# Editing a nanobody against kinesin light chain

Target, kinesin light chain from Dikarya: MANLAATYCNQERWNEAEGLQIAVMEARKRLLGEEHPDTLGSMGNLALTYKNQGRWKEAEGLEMAVMKARKRLLGEEHPDTLKA

Starting nanobody, numbered sequentially along the chain: EVQLVESGGGLVQPGGSLRLSCAASGFTLVLHGMAWFRQAPGKEREGVSGITGLSGRTYYADSVKGRFTISSDNAKNTVYLQMNSLRPEDTAVYYCARGKSIILLSLKEEDFDYWGKGTLVTVSS

Backbone model:
């Protein structure tokens, strides 16, 4: 039972880290824009945090959003530069 | 350009079910709380359900708890409202709304900056 209490404390530390990462991501979103590289970097960092917590669906959501934004930024590429 | 397009409204008998969809575009869905609001004739618009796109945490008005389920599909940029056990008092225009913030702490209209045109749900025997 002592192990359960330690587990909850570790989960609280992850929740605190998550809170700080969300706050940074929120500020960057508002100041720089949703697809700015720094905002995307913050999303990637949070996705890694979620993976470390076993929160795979949340991490996937962030990673998909980052990939989509990066494809749009690189997808200003001419159609000739896309090889299927 | 931000767009929210609701669909799935219609006429249904009491006890029936409907599934509303909100197709979102022009923004990153995971970076916004999302919500459904409704407005019955002659009444103020009220929050029905909300979801934080980041964590999937959900919120429900007391009047719909246990009957309505909000969900999201990030791959389709779509938010859903599954409405079961519908009652005549659920008759309203239902609106999809985008939250200003990543985290959705409440269903206050002031926390939302973009709204769809709405979809009508009529529950009538």
């Amino acid at each position: 039972m002592a192990n359960l209490a330690a587990t909850y404390c570790n989960q609280e530390r992850w929740n605190e880290a998550e809170g700080l990462q969300i706050a940074v991501m929120e500020a960057r979103k508002r100041l720089l824009g949703e697809e700015h590289p720094d905002t995307l970097g913050s999303m990637g960092n949070l996705a890694l945090t979620y993976k470390n917590q076993g929160r795979w669906k949340e991490a996937e959501g962030l990673e998909m959003a980052v990939m989509k934004a990066r494809k749009r930024l690189l997808g200003e590429e001419h159609p000739d530069t896309l090889k299927a | 350009e931000v767009q929210l397009v609701e669909s799935g409204g219609g006429l249904v008998q009491p006890g029936g079910s409907l599934r509303l969809s909100c197709a979102a575009s022009g923004f990153t869905l995971v970076l916004h709380g999302m919500a459904w609001f409704r407005q019955a004739p002659g009444k103020e618009r009220e929050g029905v359900s909300g979801i934080t796109g980041l964590s999937g945490r959900t919120y429900y008005a007391d009047s719909v708890k246990g009957r309505f389920t909000i969900s999201s599909d990030n791959a389709k940029n779509t938010v859903y409202l599954q409405m079961n056990s519908l009652r005549p008092e659920d008759t309203a225009v239902y609106y999809c709304a985008r939250g200003k913030s990543i985290i959705l702490l409440s269903l206050k209209e002031e926390d939302f900056d973009y709204w769809g045109k709405g979809t009508l749900v009529t529950v009538s025997s």

All structures and binding effects here are computed, and none has been tested experimentally.

1. Compared with the starting design, p.Leu105Lys + p.Asp111Glu shows a predicted gain in affinity. Neither CDR3 position touches the target steadily, before or after. Binder Asn74 gains a backbone hydrogen bond to target Lys68, but the contacts don't reveal why. This mutant becomes the parent, the base for further edits.

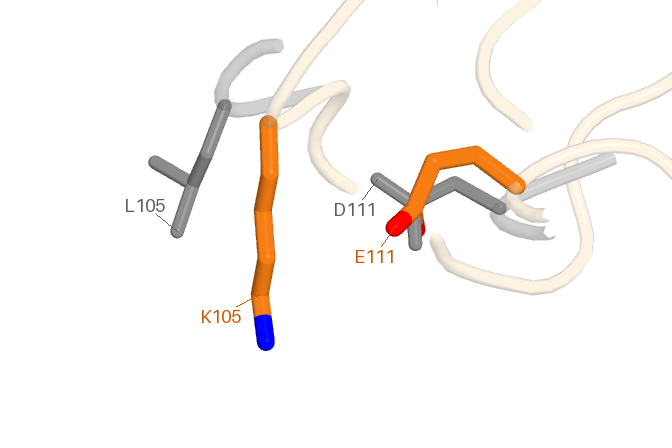
The p.Leu105Lys + p.Asp111Glu sites, with old side chains gray, new ones orange and no target residue (blue elsewhere) close enough to draw. Each close-up shows one of several predicted models, with close polar atoms joined by dashes; the text counts only contacts that most of the models share.

2. For p.Phe27Trp + p.Ser101Thr, the computed verdict is strongly detrimental. CDR1 position 27 still only grazes target Glu34, while Thr101 in CDR3 presses against target Glu26, which serine merely brushed. The binder loses its Asn74 bond and Val30's contact with target Leu62, perhaps because threonine's branch shifts the fit.

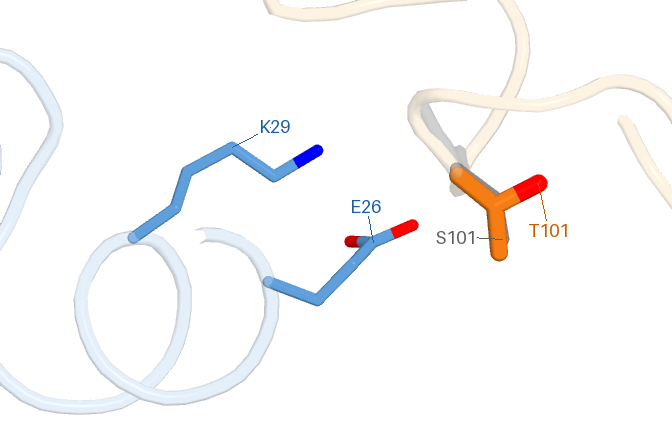
p.Ser101Thr beside target Glu26 and Lys29.

3. With p.Thr28Arg + p.Ser55His, binding drops sharply, per the model. The mutant cannot be placed reliably on the target. In the parent, Thr28 in CDR1 hydrogen-bonds to target Glu34 through both backbone and side chain, a short-range arrangement that long arginine may not reproduce. Ser55 in CDR2 had only glancing contacts.

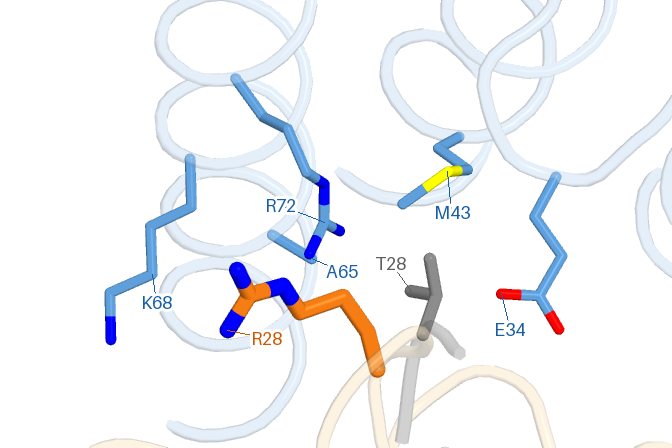
p.Thr28Arg with target Glu34, Met43 and Lys68.

4. Predicted binding after p.Phe27Lys + p.Thr28Arg + p.Ser101Gln is greatly reduced. Again no dependable pose emerges. Positive charges near target Glu34 might look attractive, but they come at the cost of Thr28's hydroxyl and Phe27's ring.

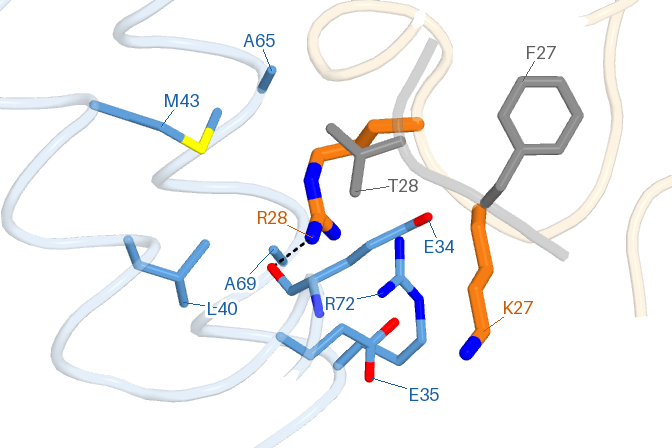
p.Phe27Lys + p.Thr28Arg near target Glu34 and Glu35.

5. The model says p.Phe27Tyr + p.Ile103Val leaves the interface about as strong. Tyr27 skims target Glu34 as phenylalanine did, and the shorter Val103 in CDR3 draws back from target Ile22. Binder Ser101 gains a hydrogen bond to target Arg30 while the Asn74 bond goes, possibly an even trade. The parent stays.

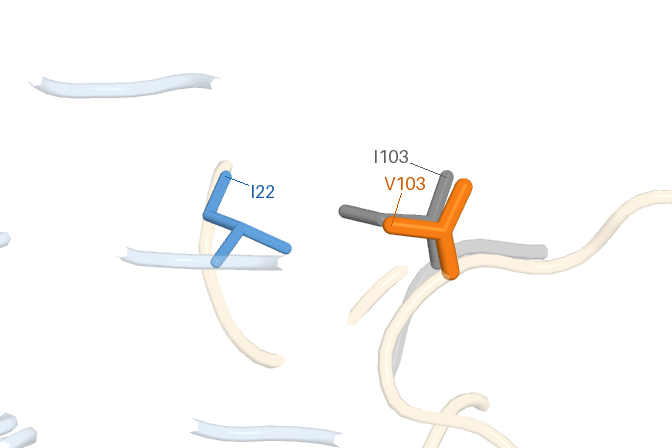
p.Ile103Val beside target Ile22.

6. Once p.Thr28Arg + p.Lys100Asn is introduced, the predicted interaction weakens severely. The binding position becomes uncertain. Lys100 in CDR3 had bonded to target Lys29 through its backbone, which asparagine could also do in principle, so suspicion leans toward Arg28.

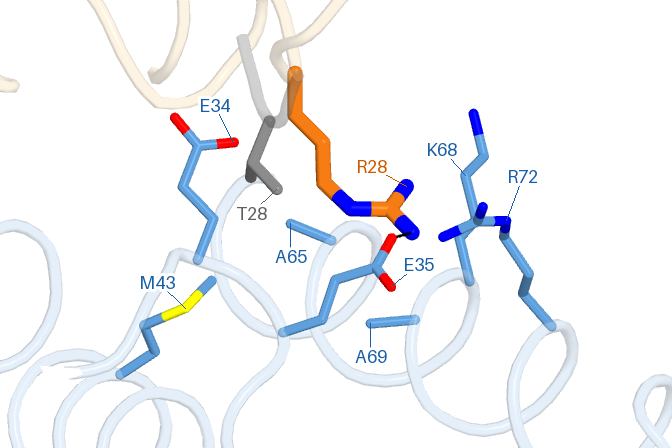
p.Thr28Arg among target Glu34, Lys68 and Arg72.

7. Relative to the parent, p.Val30Ile + p.Ser55Ile shows a predicted loss of affinity. Ile30 in CDR1 adds target Gly61 to the existing Leu62 contact, but the Asn74 bond disappears. Ile55 brushes target Glu18, Tyr50, Arg55 and Glu58, polar company that probably offers a hydrophobic side chain little.

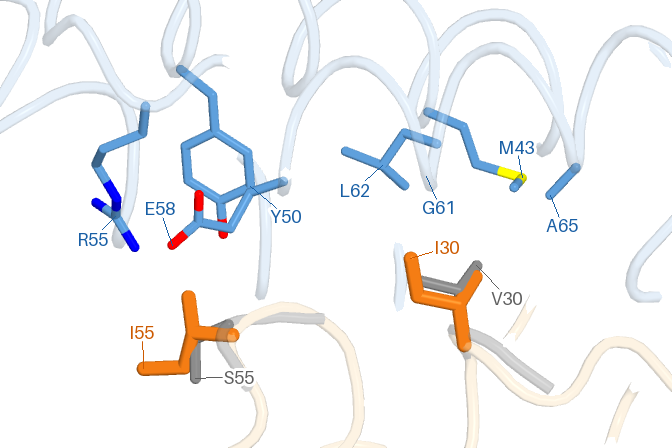
p.Val30Ile + p.Ser55Ile with target Arg55, Glu58, Gly61 and Leu62.

8. The modeled effect of p.Phe27Lys + p.Thr28Arg is heavily detrimental. No trustworthy pose appears even with Ser101 untouched, so these CDR1 edits suffice to disrupt it. Arg28 is common to every unplaceable mutant so far, though it never appears alone.

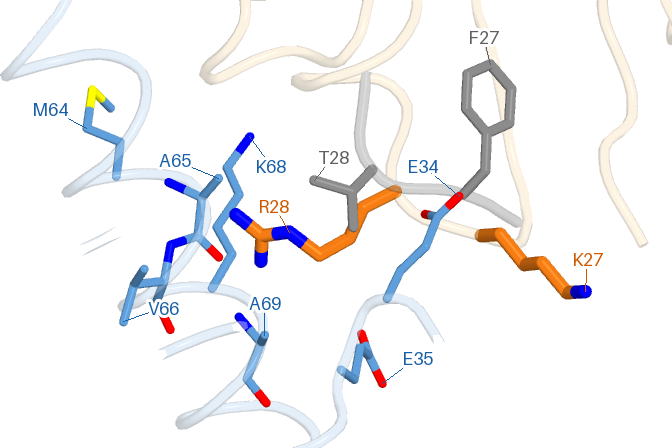
p.Phe27Lys + p.Thr28Arg laid onto the parent's pose, near target Glu34 and Lys68.

9. With p.Thr28Asp + p.His32Tyr + p.Leu104Pro, modeled binding falls. Asp28 keeps the backbone bond to target Glu34, touches target Ala65 and forms a salt bridge with target Lys68, but replaces threonine's side-chain bond with a like charge beside Glu34. Tyr32 in CDR1 preserves histidine's bond to Glu34 and leans on target Lys29. Pro104, like the leucine, makes no steady contact, yet may reshape CDR3: binder Lys100 loses its bond to Lys29, and binder Ile102 leaves target Met25. The Asn74 bond also goes.

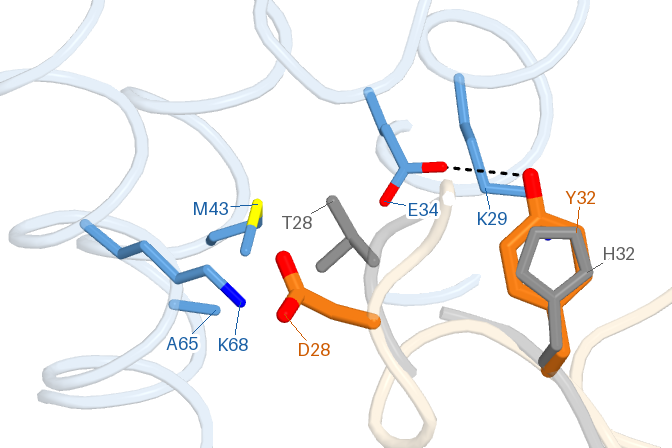
p.Thr28Asp + p.His32Tyr with target Lys29, Glu34 and Lys68.

10. Binding after p.Val30Ile + p.Ile102Leu is reduced in the prediction. Ile30 again reaches target Gly61. Leu102 in CDR3 keeps the Met25 contact and backbone bond to Glu26 on the target, but its packing moves from Glu26 to Ile22. Binder Leu54 loses target Ile22 and Leu46, and the Asn74 bond breaks, so added bulk may simply displace other contacts.

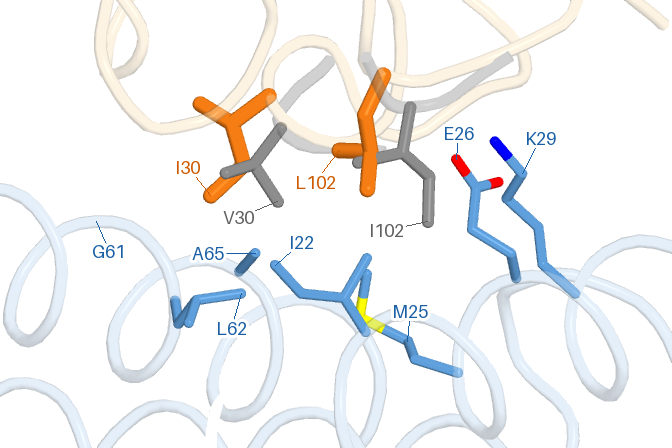
p.Val30Ile + p.Ile102Leu with target Ile22, Met25, Glu26 and Leu62.

11. The model says p.Leu29Phe + p.Ser55Gly strengthens the interface. Position 29 in CDR1 has no steady target contact either way, and Gly55 gives up serine's light ones, so the effect is probably indirect. Binder Leu54 shifts from target Ile22 and Leu46 to Glu58 and Gly61. Binder Ser101 bonds to target Glu26, while binder Val30 leaves target Leu62. This is the new parent.

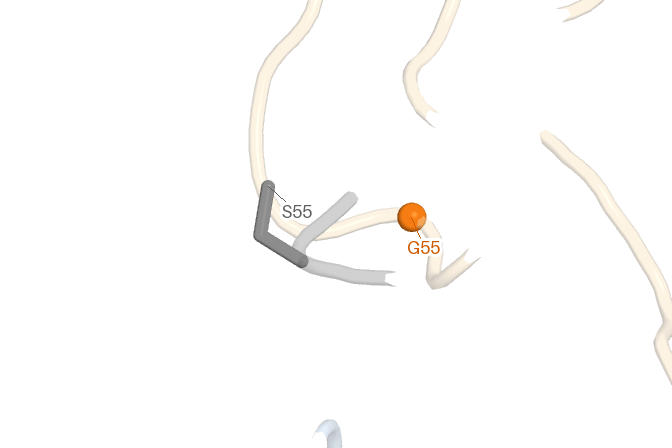
p.Ser55Gly, with the old binder laid onto the new pose and no target residue close enough to draw.

12. Once p.Leu31Arg + p.Ile102Leu is introduced, the computed interaction weakens drastically. The model finds no convincing placement. Leu31 in CDR1 had nestled among target Met25, Lys29, Glu34 and Met43, with a backbone bond to Lys29. Leu102 allowed a pose earlier, so the likelier cause is arginine's charge between the methionines.

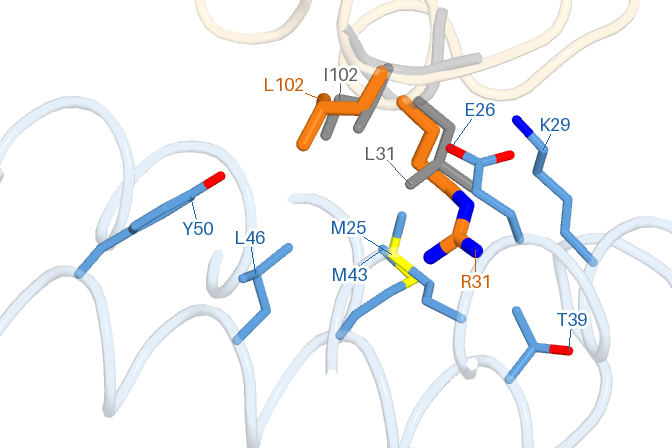
p.Leu31Arg + p.Ile102Leu laid onto the parent's pose, near target Met25, Lys29 and Met43.

13. Against the parent, p.Gly56Asp + p.Ile102His shows a large predicted loss of affinity. Asp56 in CDR2 forms a salt bridge with target Arg55 but crowds the like-charged target Glu58, which glycine only grazed. His102 adds packing with target Ile22 and Glu26 and another bond to Glu26, yet sets a polar ring against target Met25. Either mismatch could outweigh the new contacts.

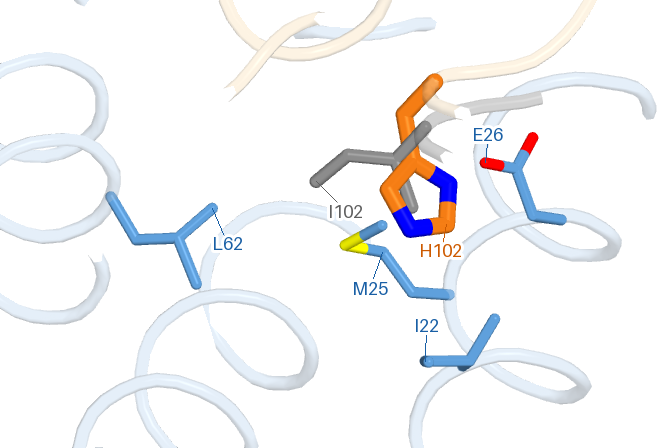
p.Ile102His with target Ile22, Met25 and Glu26.

14. For p.Gly53Val + p.Gly55Ser, the computed verdict is beneficial. Val53, like the glycine, has no steady target contact, and the restored Ser55 skims target Glu58. Replacing flexible glycines may steady CDR2. Binder Ile102 and Ile103 settle against target Glu26 and Ile22, respectively, while the recent contacts of binder Leu54 and Ser101 lapse. Both edits carry forward.

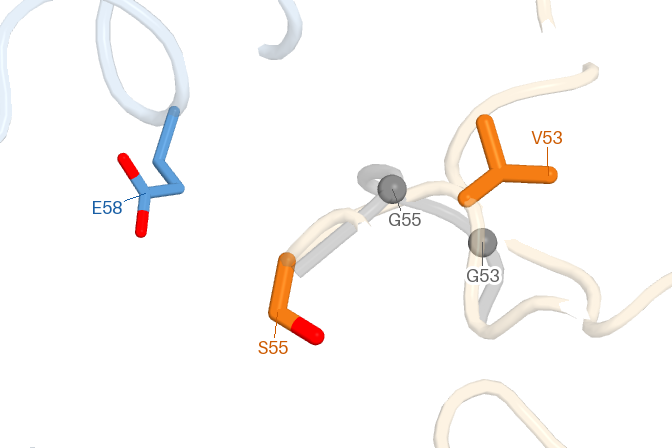
p.Gly53Val + p.Gly55Ser near target Glu58, with the old binder laid onto the new pose.

15. With p.Phe27Glu + p.Leu31Asn, binding drops steeply, per the model. The pose is unresolved. Asparagine is close to leucine in size but polar, probably a poor match for target Met25 and Met43. Glu27 may also repel target Glu34, which the old ring brushed.

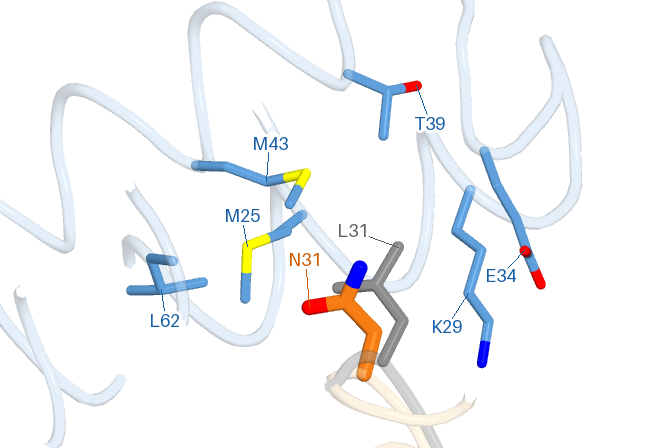
p.Leu31Asn laid onto the parent's pose, near target Met25, Lys29 and Met43.

16. Predicted binding after p.Val30Leu + p.Leu31Trp + p.Ser101Lys is much reduced. Leu30 meets target Leu62 as valine did. Trp31 keeps leucine's neighbors and adds target Thr39, but loses the backbone bond to target Lys29. Lys101 gives up serine's bond to target Arg30. Binder Thr28's backbone bond and His32's bond to target Glu34 vanish too, suggesting that the large ring pries CDR1 away.

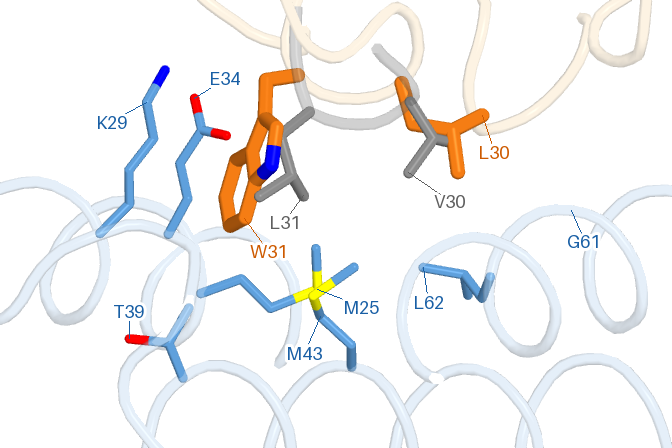
p.Val30Leu + p.Leu31Trp with target Met25, Lys29, Glu34 and Leu62.

17. The model says p.Phe27Trp + p.Leu54Ile + p.Ile102Met strengthens the interface. Trp27 still only grazes target Glu34. Ile54 in CDR2 keeps target Leu62 and trades Tyr50 for Glu58 and Gly61, and binder Ser55 also settles against Glu58. Met102 retains target Met25 and the backbone bond to Glu26, though packing around target Glu26, Ile22 and Glu34 loosens. A closer CDR2 fit may explain the gain, but no edit is isolated. This mutant becomes the parent.

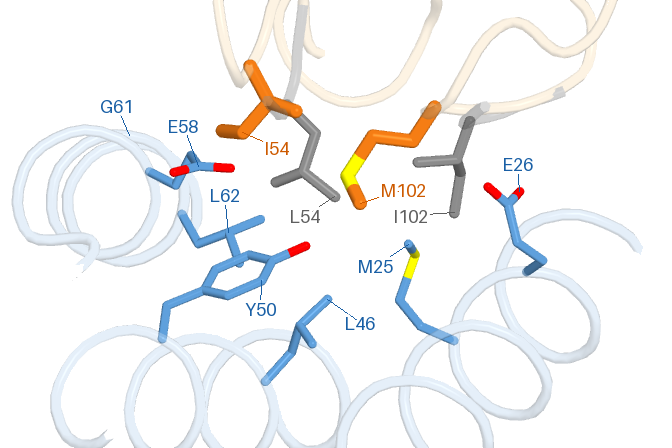
p.Leu54Ile + p.Ile102Met with target Met25, Glu26, Glu58 and Leu62.

18. Once p.Arg98Gly + p.Ser101Val is introduced, the predicted interaction weakens greatly. No reliable pose remains. In the parent, Arg98 only brushes target Glu34, and Ser101 target Glu26 and Lys29. Such light contacts hardly explain the loss, though both residues may help shape CDR3.

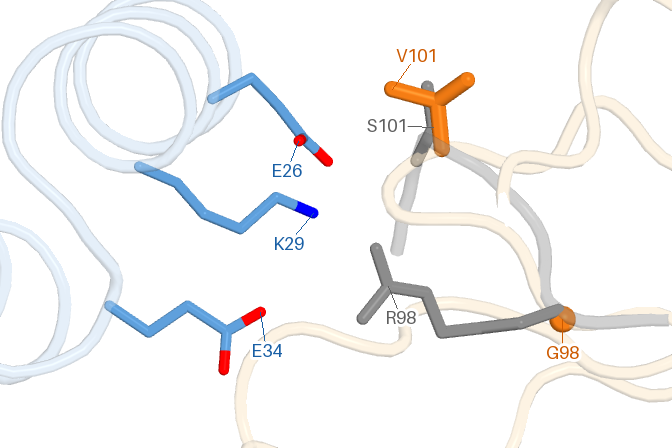
p.Arg98Gly + p.Ser101Val laid onto the parent's pose, near target Glu26, Lys29 and Glu34.

The best design overall is mutant 17, predicted to bind far better than the start and modeled with a confident interface. It carries p.Phe27Trp + p.Leu29Phe + p.Gly53Val + p.Leu54Ile + p.Ile102Met + p.Leu105Lys + p.Asp111Glu.

Final sequence: EVQLVESGGGLVQPGGSLRLSCAASGWTFVLHGMAWFRQAPGKEREGVSGITVISGRTYYADSVKGRFTISSDNAKNTVYLQMNSLRPEDTAVYYCARGKSMILKSLKEEEFDYWGKGTLVTVSS

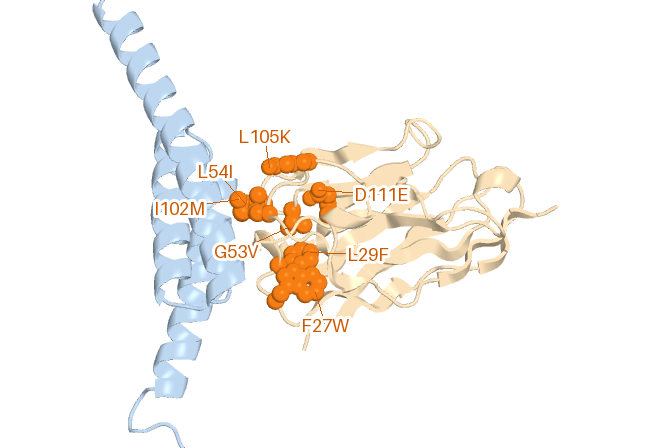
The final complex, with the target pale blue, the binder pale orange and side chains that differ from the start as orange spheres.

For this target, the predictions favor an intact CDR1 anchor: binder Thr28 and His32 hydrogen-bonding to target Glu34, and a mid-sized hydrophobic Leu31 between target Met25 and Met43. They also favor isoleucine at binder position 54 against target Glu58, Gly61 and Leu62, with a small residue at 55. In CDR3, the backbones of binder residues 100 and 102 should reach target Lys29 and Glu26, with a hydrophobic side chain at 102, such as methionine, against target Met25. Binder position 27 tolerates aromatic rings.

Because edits always came in groups, the cautions are inferences. The predictions disfavor charge at binder positions 27 and 28, polar or oversized residues at 31, larger ones at 30, replacing Ser101, and acids beside target Glu34 or Glu58, even when they add a salt bridge.